Mutations in a minibinder against an Alicyclobacillus YxcD family protein

The target was a YxcD family protein from Alicyclobacillus, possibly a single domain of it.

Target sequence: MFGRNRRDFELSEPDIADACCDFIANRLGCMPQDVLVQLTFSDEDGFGAEITVRGIREKPMQQLDLIDAIQEYVADRDRFRGGDSGVTHVELQFAEHRGVYAIVQFL

Starting binder sequence: DELSEAEKKIAIKILKSNVRNLFRFVKKILDKVDDDESDEIKKMAKKIQKNYDELKEFYNKHKDDDDDDVYKKLMSLYATLMALLQEFVRLKQ

Predicted structure:
Amino acid sequence: MFGRNRRDFELSEPDIADACCDFIANRLGCMPQDVLVQLTFSDEDGFGAEITVRGIREKPMQQLDLIDAIQEYVADRDRFRGGDSGVTHVELQFAEHRGVYAIVQFL
Amino acid sequence: DELSEAEKKIAIKILKSNVRNLFRFVKKILDKVDDDESDEIKKMAKKIQKNYDELKEFYNKHKDDDDDDVYKKLMSLYATLMALLQEFVRLKQ
Repeated sequence: MFGRNRRDFELSEPDIADACCDFIANRLGCMPQDVLVQLTFSDEDGFGAEITVRGIREKPMQQLDLIDAIQEYVADRDRFRGGDSGVTHVELQFAEHRGVYAIVQFL
Repeated sequence: DELSEAEKKIAIKILKSNVRNLFRFVKKILDKVDDDESDEIKKMAKKIQKNYDELKEFYNKHKDDDDDDVYKKLMSLYATLMALLQEFVRLKQ
């Protein structure tokens, strides 16, 4: 993580999963609680997620989908702080003890 | 002492993944720069473009490399580009 004079905060693995649930639900027209998310990391594709909706395997999310989902999730929660600027940067991270997490920087 | 060999290999893979995301982020930022921006903003956008091109060239050349020198150079280029993006956003405020 670089630069500390920005508004940074972290999203935990459950937070990222929630963001993915919302992302998929909006695009498929279902409820977020219908969506099951398993975050993944692979050598070739980086971060991603396996998606199941109402017991049916759906197209996996790729890393850029995760970034988009996180950005939408944060924008919805912080719309009064500057949603029209829309300038966030997301770093996906992994730590053995924490699992997958994200650092969100408002620029 | 801090990182095992396995942890180092994971770290460079994570960095490469974040570099790929940074490429998309830079494109989004630069797509918002039009001809009627101030000269100062246009100069910063050119700096960002130059540093983006350097990082992209290095990333593509070393896509399959995982040694410490590649990791350090990617970190340096990433950090430089992030610093420029921070300044760009400040100038637009």

The structures were modeled rather than measured, so every effect on binding should be read as a prediction.

Round 1 introduced p.Asn18Asp in helix 1 of the binder and p.Tyr78Phe in helix 3, and predicted affinity decreased. The first mutation turned a neutral amide into a negative charge, and the second removed a hydroxyl from an aromatic ring. Neither this variant nor the starting design could be placed reliably on the target, so contacts offered no explanation. The starting design remained the template, the best design so far and the base for further mutations.

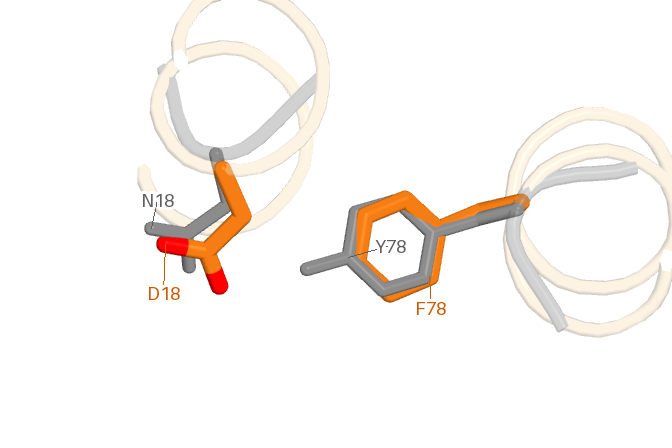
Close-up of p.Asn18Asp and p.Tyr78Phe with the old binder laid onto the new pose, old side chains in gray and new ones in orange; target residues, blue in these close-ups, are too distant to be drawn here. Each close-up shows one of several predicted models, with close polar atoms joined by dashes; the text counts only contacts that most of the models share.

In round 2, p.Lys32Tyr in helix 1 and p.Met82Asn in helix 3 were predicted to weaken binding. A positive charge gave way to an aromatic ring, and a flexible nonpolar chain to a short amide. The binding mode stayed uncertain.

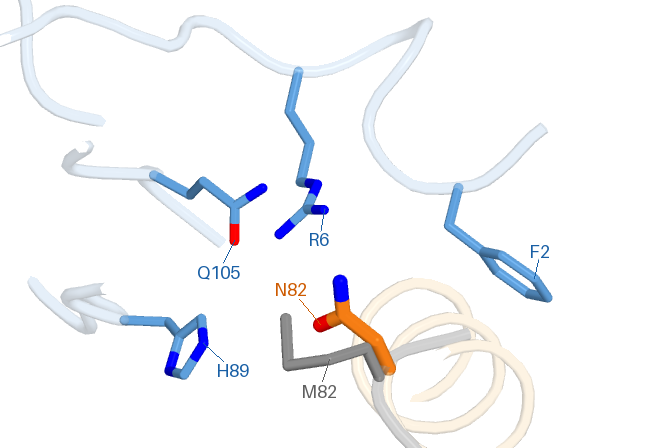
The p.Met82Asn site with target Phe2, Arg6, His89 and Gln105.

Round 3 paired p.Tyr78Trp with p.Gln86Asn, both in helix 3, and was inferior to the template by the score. It enlarged the ring at binder position 78 and shortened the amide at 86, without yielding an interface reliable enough to interpret.

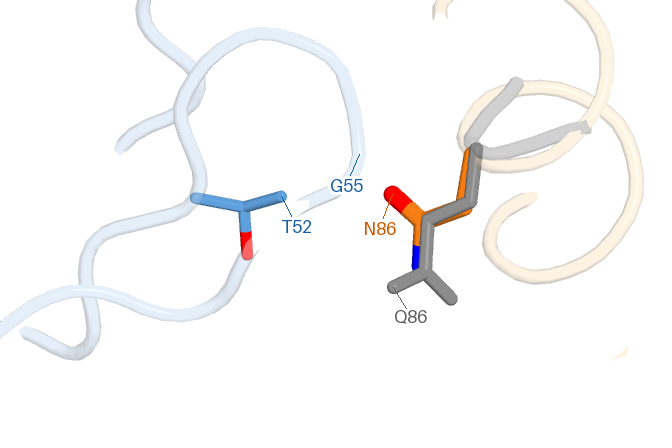
The p.Gln86Asn site with target Thr52 and Gly55, the old binder laid onto the new pose.

With p.Asn18Asp and p.Met82Ala in round 4, predicted affinity fell. Alanine suits a helix but offers much less packing surface than methionine. Both variants carrying binder Asp18 had now lost ground, though each had a second mutation and neither had a dependable pose.

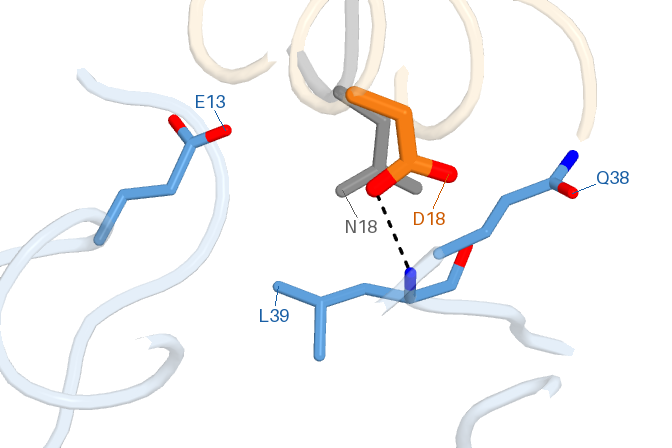
The p.Asn18Asp site with target Glu13, Gln38 and Leu39, the old binder laid onto the new pose.

Round 5 combined p.Arg24Gly in helix 1 with p.Met82Thr and was predicted to weaken binding. Glycine adds backbone flexibility and threonine branches close to the backbone, so both tend to destabilize helices. The uncertain model could not show whether that mattered here.

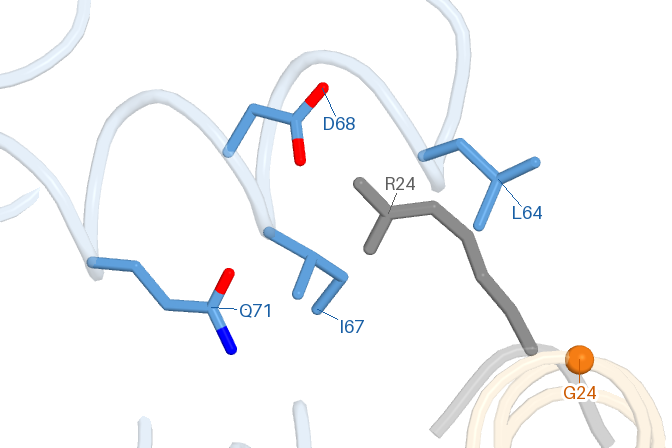
The p.Arg24Gly site with target Leu64, Ile67, Asp68 and Gln71.

The mutations of round 6, p.Leu22Val in helix 1 and p.Leu85Met in helix 3, lowered predicted affinity. Both binder positions stayed hydrophobic, one becoming smaller and the other more flexible. No convincing docking emerged to account for the decline.

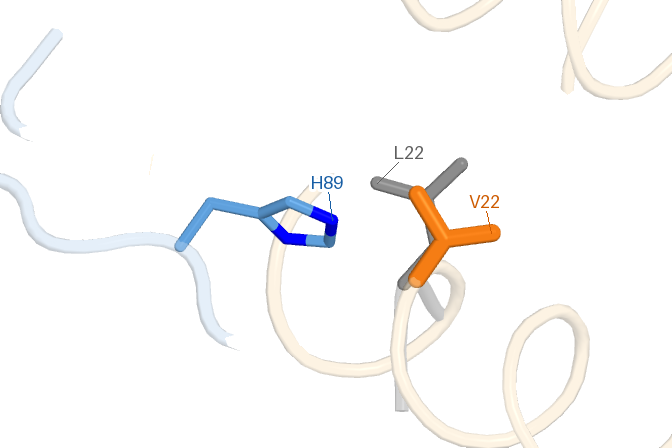
The p.Leu22Val site with target His89.

Round 7 made p.Ile14Leu in helix 1 and p.Gln86Glu in helix 3, giving a variant inferior by the score. One mutation moved a branch point and the other added a negative charge, each at nearly constant size. Where the binder sat remained unresolved.

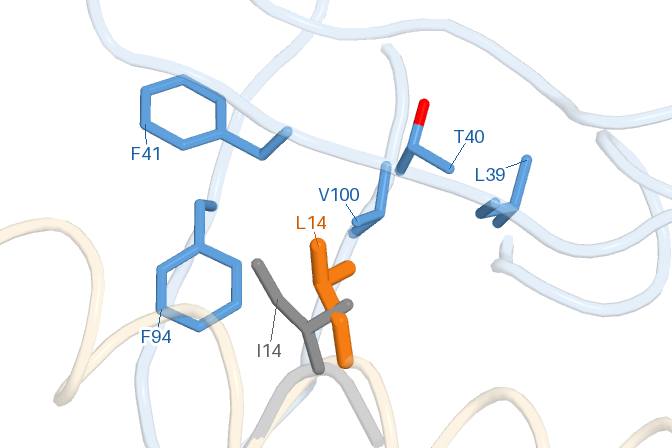
The p.Ile14Leu site with target Leu39, Thr40, Phe41, Phe94 and Val100, the old binder laid onto the new pose.

In round 8, p.Ser17Ala in helix 1 came with p.Met82Arg, and predicted affinity decreased. The binder lost a small hydroxyl and gained a long, positively charged side chain. Without a trustworthy pose, the two effects could not be told apart.

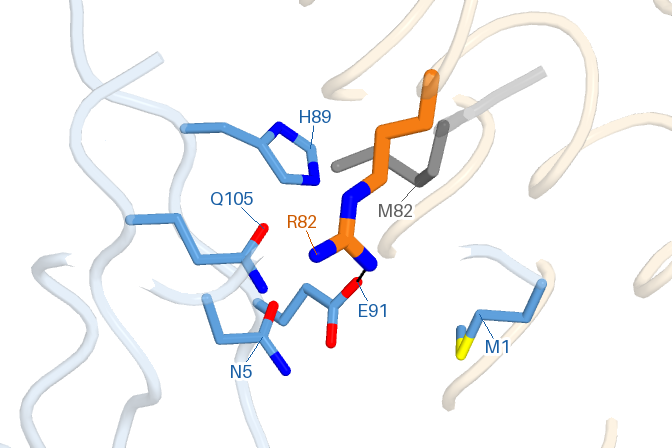
The p.Met82Arg site with target Met1, Asn5, His89, Glu91 and Gln105.

Round 9 placed p.Ile14Met and p.Ser17Val about a turn apart in helix 1 and was predicted to weaken binding. This reshaped one face of the helix and made it less polar, but did not settle the binder onto the target.

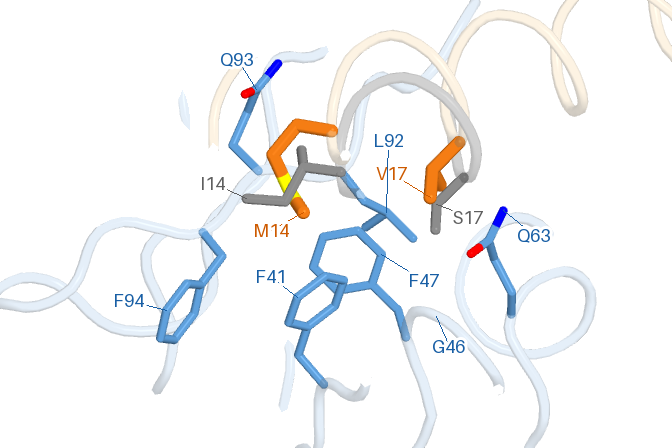
The p.Ile14Met and p.Ser17Val sites with target residues including Phe41, Phe47, Gln63 and Phe94.

For p.Leu22Gln and p.Gln86Trp in round 10, the result was inferior by the score. A hydrophobic position in helix 1 became polar, while a polar one in helix 3 received a large ring. The complex was again too uncertain to suggest a cause.

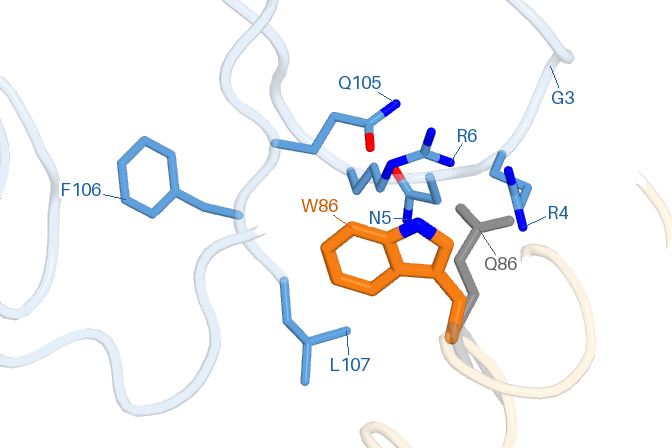
The p.Gln86Trp site with target residues including Arg4, Arg6, Phe106 and Leu107.

Round 11 tested p.Ile29Val in helix 1 with p.Val89Tyr in helix 3, and predicted affinity dropped. The first trimmed a methyl group and the second added a bulky phenol. There were no reliable contacts to compare, and the starting design was still the template.

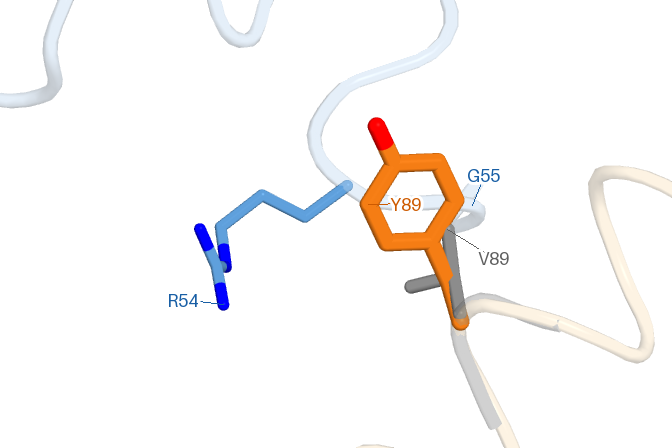
The p.Val89Tyr site with target Arg54 and Gly55, the old binder laid onto the new pose.

Round 12 brought p.Ile10Thr and p.Arg24Asn into helix 1, and predicted affinity increased greatly. The binder now had a well-defined pose. Its Asn24 rested against Leu64 in a target helix, whereas its Thr10 made no consistent contact with the target.

A compact, neutral amide may have fitted beside that leucine more easily than a long, charged arginine. Simply removing the arginine had not been enough in round 5, although glycine offered no side chain for packing and came with a different partner mutation. The gain here could be assigned only to the pair, since a residue outside the interface can still affect the fold. Both mutations were carried into the new template.

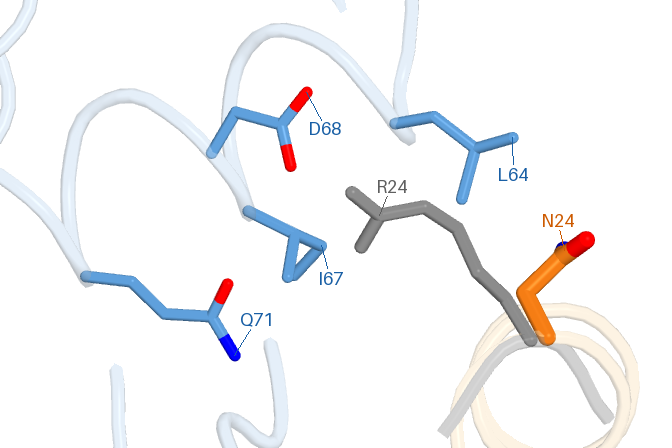
The p.Arg24Asn site with target Leu64, Ile67, Asp68 and Gln71.

In round 13, p.Gln86Met and p.Val89Asn were predicted to weaken binding severely. In the template, binder Gln86 and Val89 both leaned on Leu107, the last residue of the target chain. The variant no longer docked reliably. Putting a polar amide where valine had met leucine plausibly spoiled a hydrophobic contact, though the methionine could also have contributed. The template was retained.

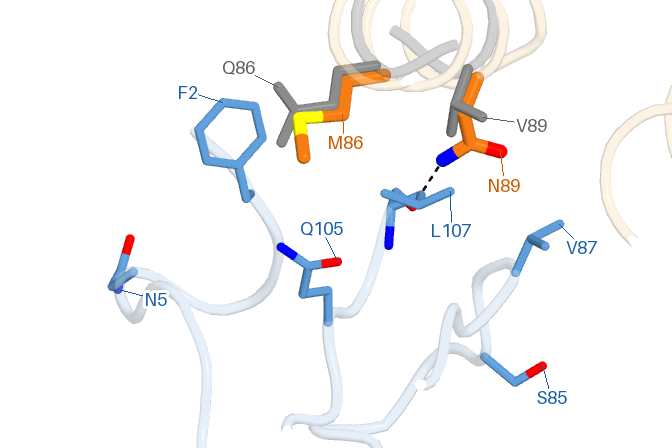
The p.Val89Asn and p.Gln86Met sites with target residues including Ser85, Val87, Gln105 and Leu107.

Round 14 made p.Arg20Glu and p.Phe25Asn in helix 1 and was superior by the score. Binder Phe25 had lain across target Val87, Thr88, His89 and Leu107. Its replacement, Asn25, hydrogen-bonded to the backbone of target Thr88 and to target His89. Both belong to a strand, and an amide can satisfy exposed backbone and histidine groups that a phenyl ring can only cover. Binder position 20 stayed peripheral: the arginine had grazed target Asp45 and Gly46, and the glutamate only brushed target Gln63.

Elsewhere, binder Ser17 gained a hydrogen bond to target Gln63 and binder Leu22 came against target His89, while binder Lys13 lost its packing against target Phe41. The bonds from Asn25 were an attractive explanation, but the charge reversal was never tested separately. Both mutations joined the template.

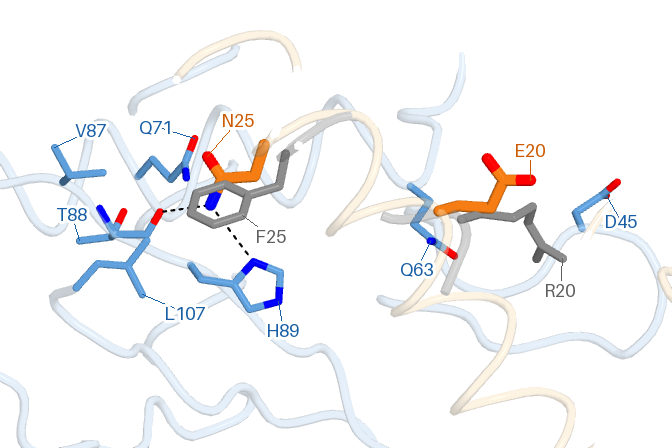
The p.Phe25Asn and p.Arg20Glu sites with target residues including Asp45, Gln63, Thr88 and His89.

Round 15 combined p.Leu22Tyr with p.Val89Glu, and predicted affinity decreased sharply. Binder Leu22 had packed against target His89, and binder Val89 against target Leu107, but the variant had no dependable pose. Tyrosine may have crowded the histidine, and a carboxylate is a poor partner for leucine. As in round 13, a polar residue at binder position 89 accompanied a large loss, again alongside another mutation.

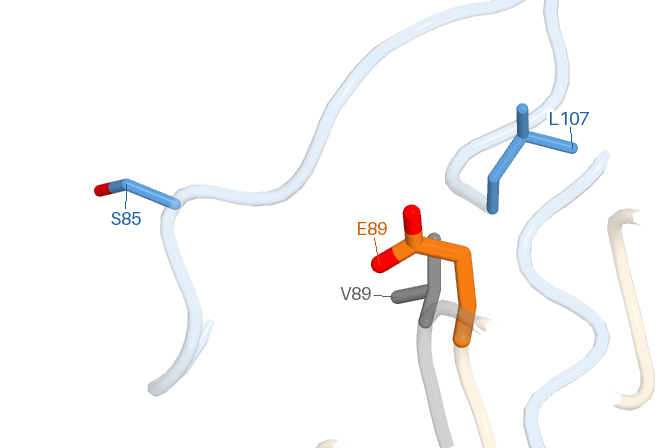
The p.Val89Glu site with target Ser85 and Leu107.

The round 16 pair, p.Ile29Val and p.Val89Phe, was predicted to weaken binding. Binder Ile29 had packed against Val87 in a target loop, and the shorter valine held no lasting contact. Binder Phe89 kept the contact with target Leu107 and also reached target Val87. The wider reach of the ring therefore did not produce a net gain. Lost packing at binder position 29 may have outweighed it, or the ring may itself have been an awkward fit. Neither mutation was kept.

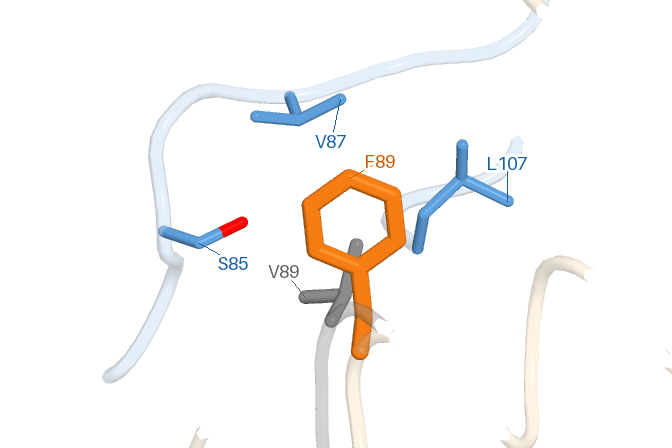
The p.Val89Phe site with target Ser85, Val87 and Leu107.

In round 17, p.Ile29Leu and p.Leu85Gln gave a variant far inferior by the score. Binder Leu29 only skimmed target Val87, where isoleucine had packed. Binder Gln85 made fuller contact with target Leu107 than the leucine had, but brought a polar group to a nonpolar partner. Binder Asn25 also lost its hydrogen bond to target His89, suggesting that the disturbance spread to the neighboring strand. Both replacements of binder Ile29 in this pose had loosened the contact with target Val87, so the length and branching of isoleucine probably both mattered. The template stood.

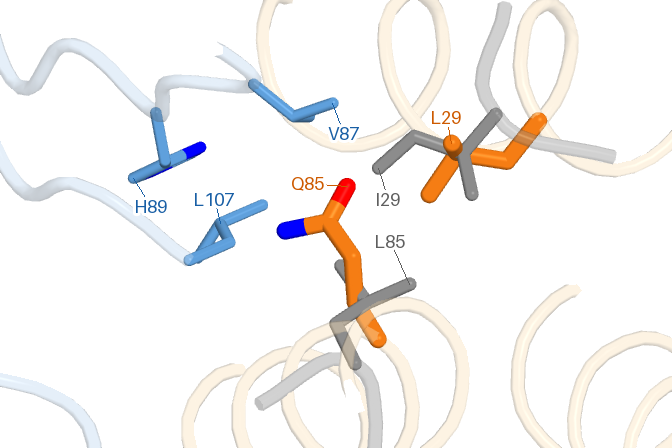
The p.Leu85Gln and p.Ile29Leu sites with target Val87, His89 and Leu107.

Round 18 applied p.Ser17Ala and p.Met82Leu, and predicted affinity increased. Binder Ala17 gave up the serine's side-chain hydrogen bond to target Gln63, but kept the backbone hydrogen bond to that residue and the packing against target Phe47. Binder Leu82 lay against target His89, as the methionine had. Farther along helix 3, binder Leu85 now packed against target Leu107 and binder Val89 reached target Val87, while in helix 1 binder Ile14 lost contact with target Phe47.

Alanine favors a helix and suits an aromatic neighbor, and leucine is less flexible than methionine, so the pair may have seated the helices more snugly. The serine hydroxyl was evidently dispensable. The same alanine had been part of a losing pair in round 8, with arginine at binder position 82 and a different template, which showed how little a paired result says about one member. Both mutations were carried forward.

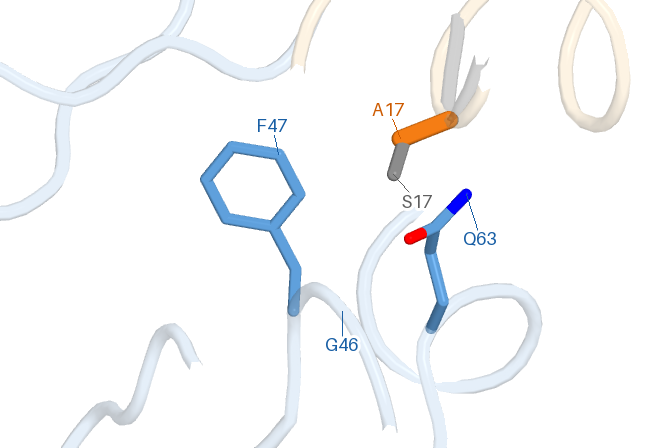
The p.Ser17Ala site with target Gly46, Phe47 and Gln63.

Round 19 tried p.Thr10Gln and p.Gln86Ala, and predicted affinity was essentially unchanged. Binder Gln10 reached target Phe94, where threonine had lacked a stable partner. Binder Ala86 preserved the contact with target Leu107 and also met target Arg6. These added contacts brought no net benefit, so either both positions were tolerant or their effects canceled. The template was kept.

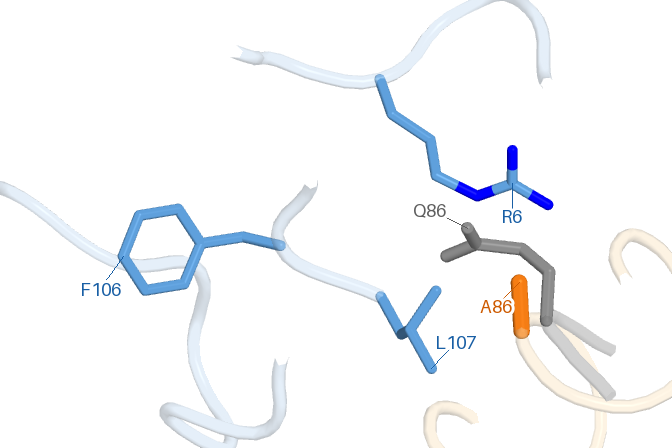
The p.Gln86Ala site with target Arg6, Phe106 and Leu107.

The best design overall was the round 18 template, carrying p.Ile10Thr, p.Ser17Ala, p.Arg20Glu, p.Arg24Asn, p.Phe25Asn and p.Met82Leu. It was far superior to the starting design by the score, and its interface was modeled with confidence.

Final binder sequence: DELSEAEKKTAIKILKANVENLFNNVKKILDKVDDDESDEIKKMAKKIQKNYDELKEFYNKHKDDDDDDVYKKLMSLYATLLALLQEFVRLKQ

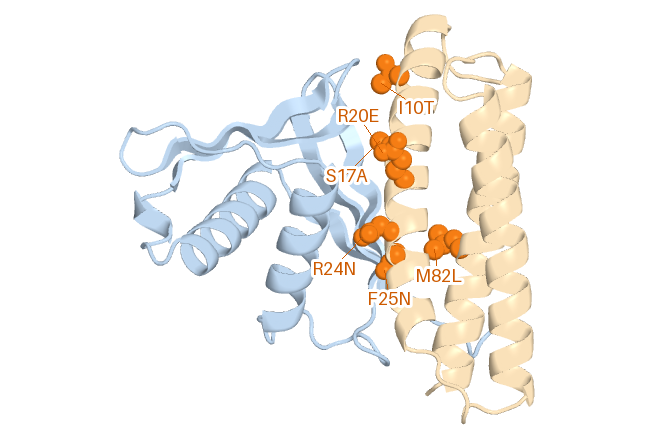
The whole final complex, with the target in pale blue, the binder in pale orange and side chains that differ from the start as orange spheres.

The predictions favored a binder whose helix 1 spanned the target's strands and the helix running through Gln63 and Gln71, with helix 3 covering target His89 and Leu107. Along helix 1, they favored a small alanine at binder position 17 against target Phe47, a compact asparagine at 24 against target Leu64, and an asparagine at 25 bonding to the target's Thr88 backbone and His89. Target His89 was a hub, also flanked by binder Leu22 and Leu82 and hydrogen-bonded by binder Tyr78, which bonded to target Glu91 as well. The patch formed by target Val87 and Leu107 was best served by the aliphatic binder residues Ile29, Leu85 and Val89.

Other modeled contacts were never varied once a pose existed, so their importance was less certain. Binder Ile14 packed against target Phe41, Gln93 and Phe94, binder Asn18 bonded to the backbone of target Leu92, and binder Asn21 bonded to target Gln63 while lying against target Ile67. Binder Lys13 and Lys28 formed salt bridges with target Asp43 and Asp68, respectively, and the latter lysine also bonded to target Gln71.

The predictions argued against polar or charged residues at binder positions 85 and 89, valine or leucine at 29, and a bulky ring at 22, while a ring at 89 showed no advantage. Binder positions 10 and 86 appeared more forgiving, and 20 lay at the rim. Because every round changed two residues, each of these preferences remained an inference. Overall, the models favored short amides toward the target's strand and helix, and closely fitting aliphatic side chains around its Val87 and Leu107.